# Designing a minibinder for TsaE

The target is the tRNA threonylcarbamoyladenosine biosynthesis protein TsaE from Synechococcales.

Target sequence: MFDQISVPRTIQGNSNESSWILNNHDATIQFGECLVKALSNTQILLLDGPLGAGKTSLVKGLGIGLCISEPITSPTFALAHHYLMGERALIHLDLYRLGNPIAANELFFQEEEIANNLNGLMVIEWPSRLKIEINDACKMQIQYLPNGGRKIQLLSFKKDDNRLCTSE

Starting binder: MGLVIETRGEALAVVERARRRLAKALRRSRVRPKEDPRVRRSRQTFRLLRDEFAPFELDVDWDPLDQ

Every structure and outcome here is computed, and none comes from a binding measurement.

## The helical face and its surroundings

Problem: Binder Gly2 has no steady contact, and Thr45 in helix 2 grazes target Asn105, Phe109 and Ile132. Are G2P and T45A worth making?

Solution: Probably, yes; a gain in binding is predicted. Ala45 packs against target Phe109 and Pro2 brushes Leu98. A small nonpolar side chain may suit Phe109, though either substitution could be responsible. Both carry forward into the best design so far, against which the next is built and judged.

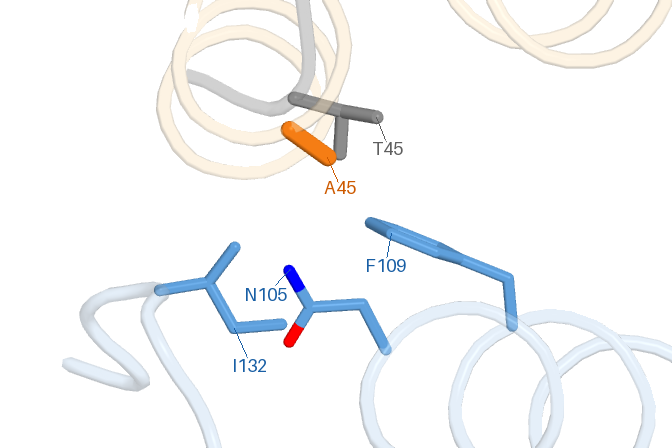
T45A near target Asn105, Phe109 and Ile132, with old side chains gray, new ones orange and target residues blue. These views use one predicted model apiece and draw its polar contacts as dashes; the text counts only contacts that most of the models share.

Problem: Binder Arg21 and Arg41 pack on target Phe109 and form salt bridges, Arg21 to Glu106 and Arg41 to Glu112 and Asp136. Ser42 grazes Phe109, and Phe53 touches Ile102. Which way does affinity move with R21L, R41A, S42A and F53H?

Solution: Sharply downward, in the prediction. No reliable complex emerges, perhaps because two charged anchors go at once.

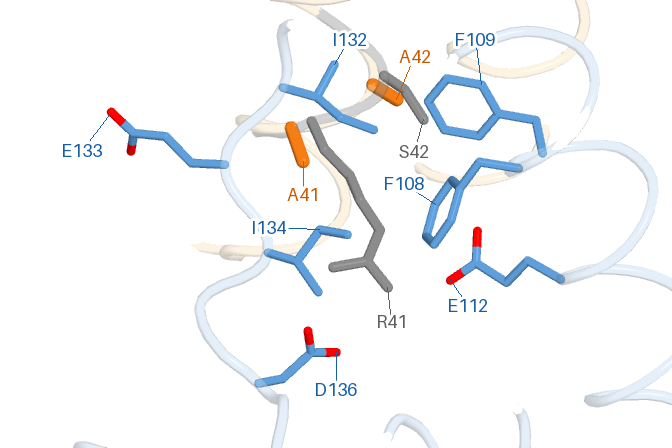
R41A and S42A overlaid on the earlier pose, near target Phe109, Glu112 and Asp136.

Problem: Binder Arg17 pairs with target Glu106, while Arg41 lies against Phe108, Phe109 and Ile132 and reaches Glu112 and Asp136. Are R17E and R41D likely to hurt the interaction?

Solution: Yes, severe harm is predicted, and the binder's placement becomes uncertain. Both substitutions put negative charge where the target is acidic, so repulsion is plausible.

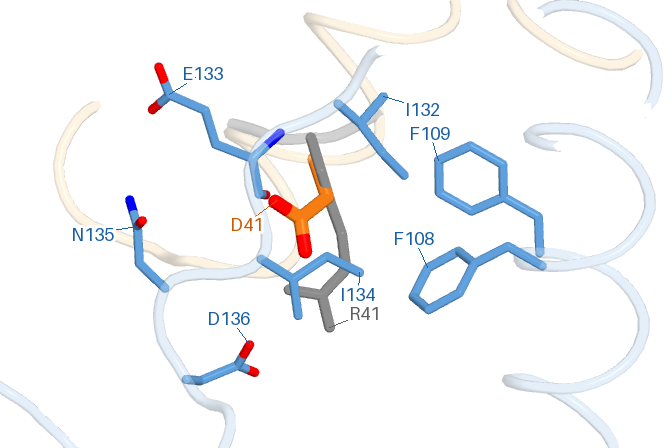
R41D overlaid on the earlier pose, near target Phe108, Phe109 and Asp136.

Problem: Binder Arg21 contacts target Glu106 and Phe109, and Glu52 rests on Ile102. Is the R21A, E52Y variant an upgrade or a downgrade?

Solution: A predicted downgrade. Tyr52 keeps Ile102 and hydrogen-bonds to target Asn100, but Ala21 makes no steady contact. The lost arginine contacts may outweigh the new bond.

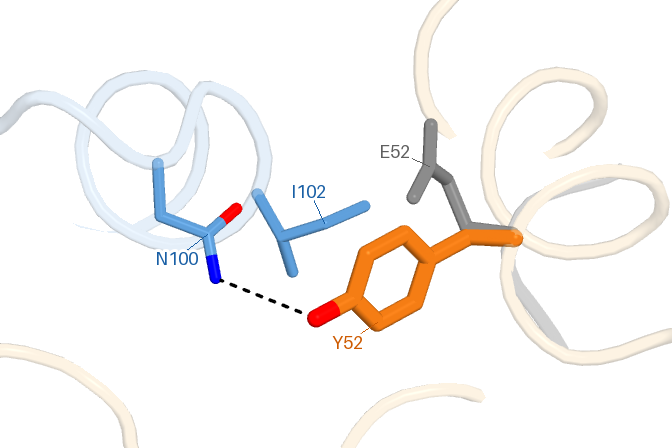
E52Y beside target Asn100 and Ile102.

Problem: Binder Arg38 and Arg41 both pair with target Glu112, Gln44 hydrogen-bonds to the Glu133 backbone, and Glu52 touches Ile102. Are R38E, R41H, Q44F and E52K worth making?

Solution: Probably not; binding is predicted to fall steeply, with no dependable pose. Removing positive charge near Glu112 is one possible cause among several.

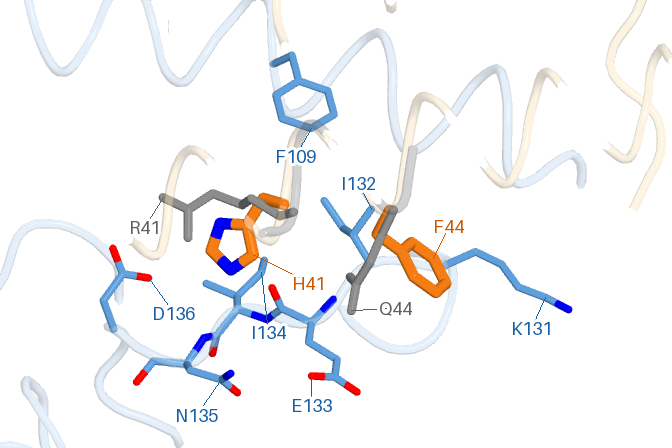
R41H and Q44F overlaid on the earlier pose, near target Phe109, Glu133 and Asp136.

Problem: Binder Arg17 forms a salt bridge with target Glu106, and Phe53 packs on Ile102. Where does affinity go with R17M and F53W?

Solution: Predicted affinity goes down. Trp53 still touches Ile102, whereas Met17 finds no lasting partner. Losing the charge that matches Glu106 is a likely cost.

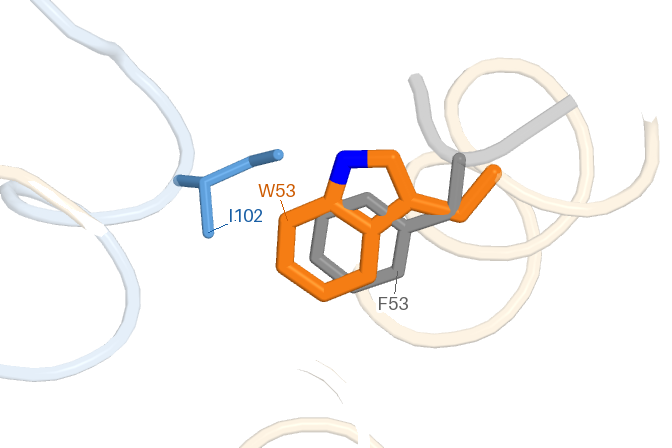
F53W beside target Ile102.

Problem: Binder Val15 has no steady contact, Arg38 bonds to target Glu112 and Asn116, Ser42 grazes Phe109, and Phe53 meets Ile102. Would V15A, R38K, S42H and F53L hurt the interaction?

Solution: No, they are predicted to help. His42 packs on target Phe109, and binder Pro2, Leu3 and Arg41 gain Leu79, Glu106 and Ile134, respectively. Lys38 only skims the target, while Ala15 and Leu53 make no steady contact. The added packing may explain the gain, but no substitution is isolated. All four join the best design so far.

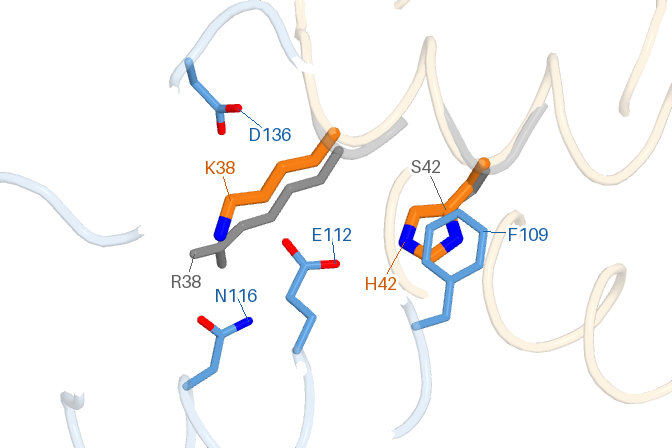
R38K and S42H near target Phe109, Glu112, Asn116 and Asp136.

## Helix 2 and the Lys131–Asp136 loop

Problem: Binder Gln44 packs on target Ile132 and Glu133 and hydrogen-bonds to the latter's backbone. Leu48 covers Pro101, Ile102 and Lys131. Do Q44E and L48K make an upgrade or a downgrade?

Solution: The prediction is a downgrade. Glu44 keeps the backbone bond, and Lys48 bonds to the Lys131 backbone, but the packing on Pro101 and Ile102 at position 48 goes, as does binder Arg40's salt bridge to Glu133. That nonpolar patch probably prefers leucine.

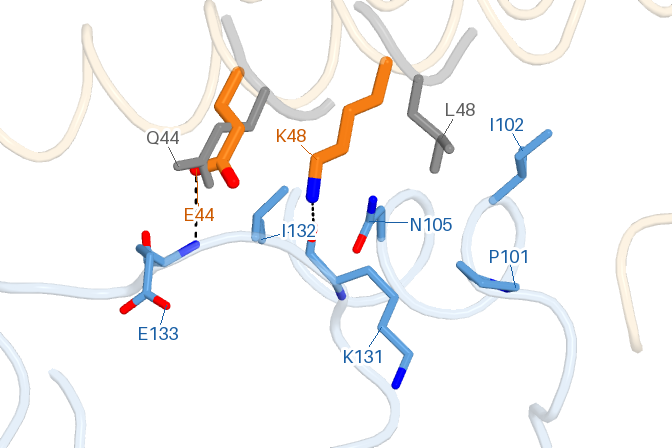
Q44E and L48K near target Pro101, Ile102, Lys131 and Glu133.

Problem: Binder Arg28 grazes target Glu113, Arg41 and Ala45 press on Phe109, and Leu48 covers Pro101 and Ile102. Are R28H, R41A, A45K and L48G worthwhile?

Solution: Probably not; a large loss of binding is predicted, and no credible pose remains. Alanine and glycine strip away central packing, and lysine may crowd Phe109.

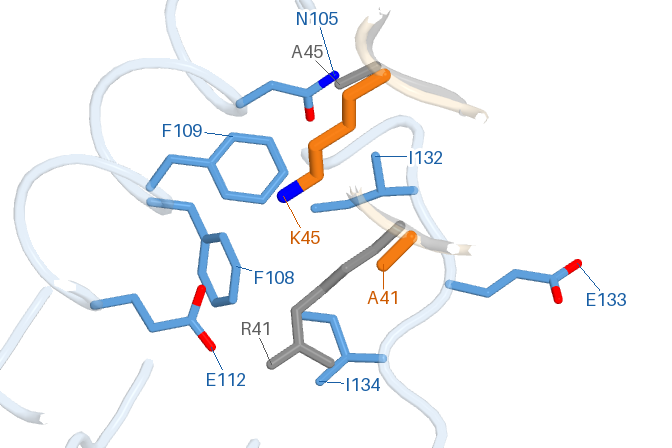
R41A and A45K overlaid on the earlier pose, near target Phe108, Phe109 and Glu112.

Problem: Binder Arg17 and Arg40 pair with target Glu106 and Glu133, respectively, and Leu48 and Leu49 share Ile102. Which way does affinity move with R17T, R40Y, L48F and L49K?

Solution: Far downward, as modelled, with the binder's position unresolved. Removing salt bridges while placing a charge beside nonpolar Ile102 could account for it.

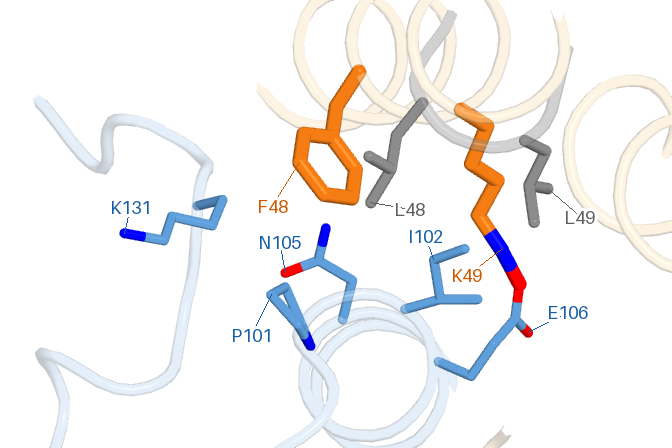
L48F and L49K near target Pro101, Ile102 and Glu106.

## Acidic residues and neighboring nonpolar patches

Problem: Binder Arg21 reaches target Glu106 and Phe109, and Leu49 packs on Ile102. Are R21T and L49I likely to weaken the interaction?

Solution: Yes, weaker binding is expected. Ile49 keeps Ile102, but Thr21 has no steady contact, and the salt bridges from binder Lys24 and Arg40 disappear. As with R21A, a short, neutral side chain seems a poor substitute here.

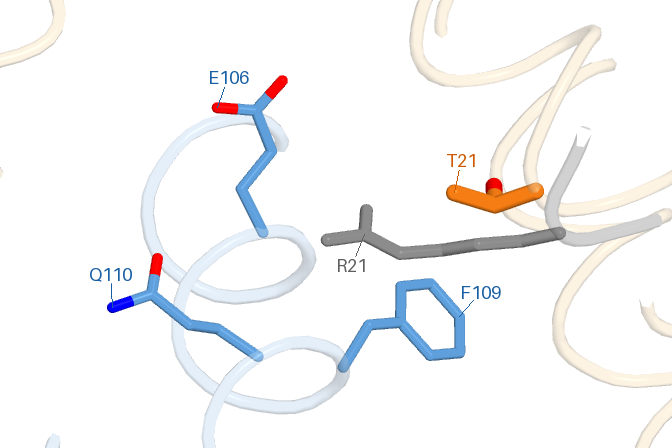
R21T near target Glu106, Phe109 and Gln110.

Problem: Binder Arg40 pairs with target Glu133. Arg41 packs on Phe108, Phe109, Ile132 and Ile134 and pairs with Glu112 and Asp136. Is the R40L, R41L variant an upgrade or a downgrade?

Solution: A large predicted downgrade. Leu41 keeps all those packing partners and Leu40 grazes target Asn135, but both positions lose their salt bridges. Nonpolar contact alone appears insufficient on this acidic surface.

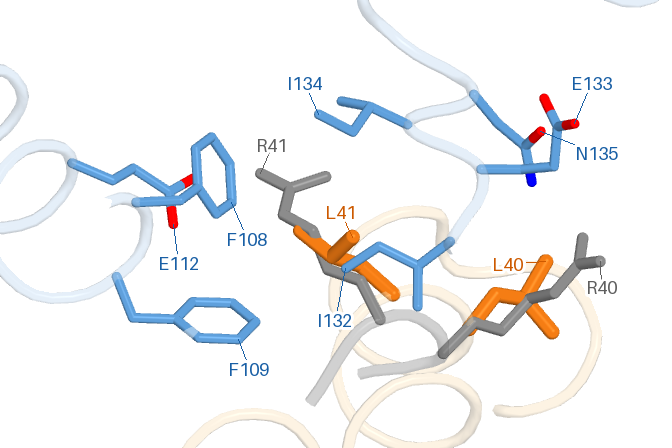
R40L and R41L near target Phe108, Phe109, Glu112 and Glu133.

Problem: Binder Leu3 touches target Ala103 and Glu106, and Gln44 packs on Ile132 and bonds to the Glu133 backbone. Are L3I and Q44K worth it?

Solution: Probably not; predicted binding falls. Ile3 keeps only Glu106. Lys44 trades the backbone bond for a salt bridge to Glu133, while binder Arg40 loses its own and Leu48 leaves Pro101 and Ile102. The new charge may simply displace an existing pairing.

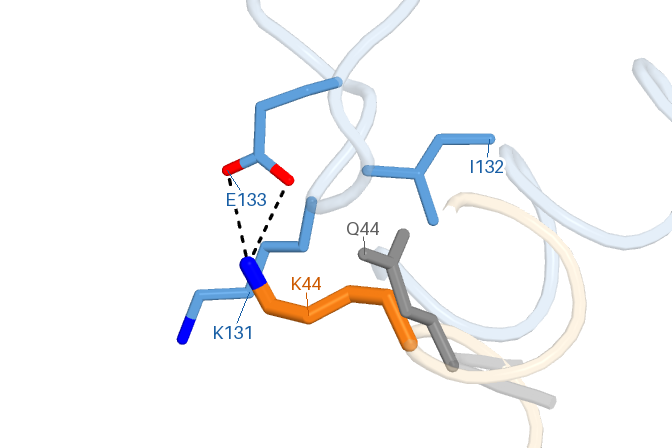
Q44K near target Lys131, Ile132 and Glu133.

Problem: Binder Arg40 and Gln44 hold target Glu133, while Leu48 and Leu49 pack on Ile102. Where does affinity go with R40N, Q44Y, L48V and L49W?

Solution: Steeply down, by prediction, and the binder shifts. Trp49 packs on Ile102 and hydrogen-bonds to Glu106, Tyr44 and Val48 touch Lys131, and Asn40 grazes Asn162. These contacts apparently cannot make up for letting go of Glu133.

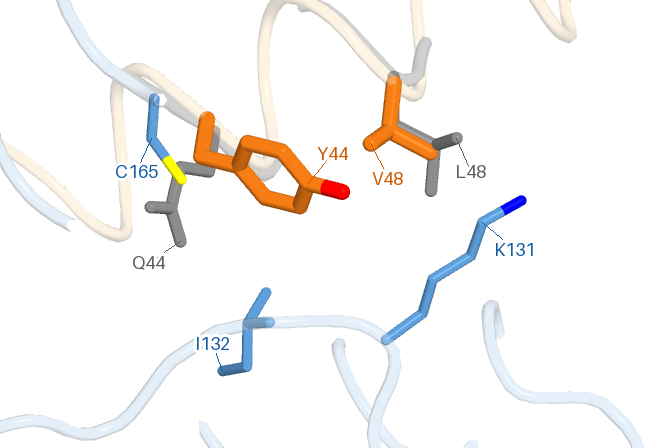
Q44Y and L48V near target Lys131, Ile132 and Cys165, with the old binder overlaid on the new pose.

## The binder's N-terminus and helices

Problem: Binder Met1 has no steady contact, and Leu3 packs on target Ala103 and Glu106. Would M1Q and L3V hurt the interaction?

Solution: No, predicted binding stays about the same. Gln1 remains free, and Val3 keeps Glu106 without Ala103, suggesting that the latter contact matters little. The best design so far is unchanged.

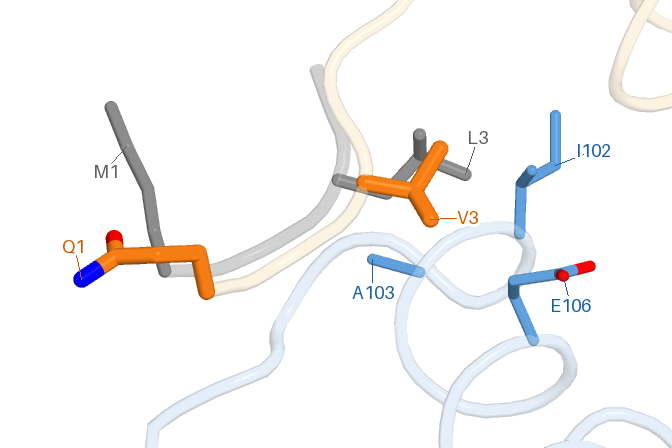
M1Q and L3V near target Ile102, Ala103 and Glu106.

Problem: Binder Lys24 pairs with target Glu113, Arg41 with Glu112 and Asp136; Gln44 bonds to Glu133, and Glu52 touches Ile102. Are K24V, R41Q, Q44Y and E52Q an upgrade or a downgrade?

Solution: A large downgrade is predicted, without a trustworthy pose. Lost positive charge is again a plausible cause.

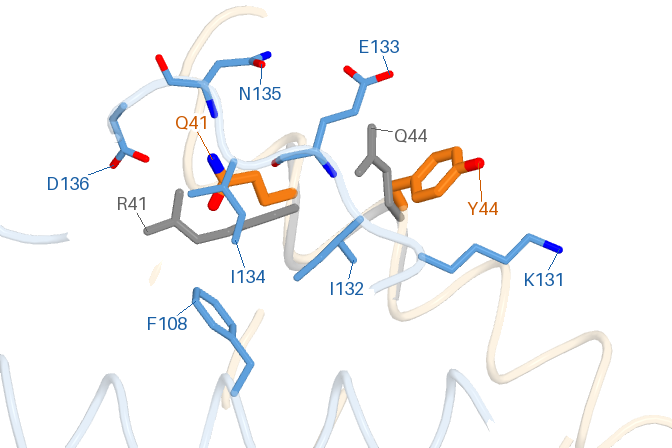
R41Q and Q44Y overlaid on the earlier pose, near target Phe108, Glu133 and Asp136.

## What TsaE wants from a binder

The best design overall carries G2P, V15A, R38K, S42H, T45A and F53L. It has a confidently modelled interface and is predicted to bind far better than the start.

Final binder: MPLVIETRGEALAVAERARRRLAKALRRSRVRPKEDPKVRRHRQAFRLLRDELAPFELDVDWDPLDQ

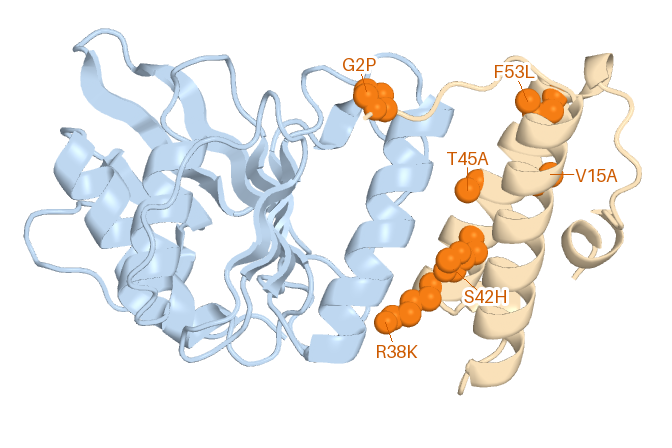
The final complex, with the target pale blue, the binder pale orange and substituted side chains as orange spheres.

The predictions favor long, positive binder side chains facing the target's acids: Arg17 and Arg21 at Glu106, Lys24 at Glu113, Arg40 at Glu133, and Arg41 at Glu112 and Asp136. Arg41 also supplies central packing. Every design replacing it fares far worse, though always alongside other substitutions.

They also favor small Ala45 and the His42 ring against target Phe109, neutral Gln44 bonding to the Glu133 backbone, and Leu48 and Leu49 over Ile102. Binder positions 1 and 3 tolerate some change, and Arg38 and Phe53 are replaceable.

The changes to avoid, on these predictions, are neutralizing or reversing the anchoring charges, putting charge on the Ile102 patch, and trading Gln44 for a charged or aromatic residue.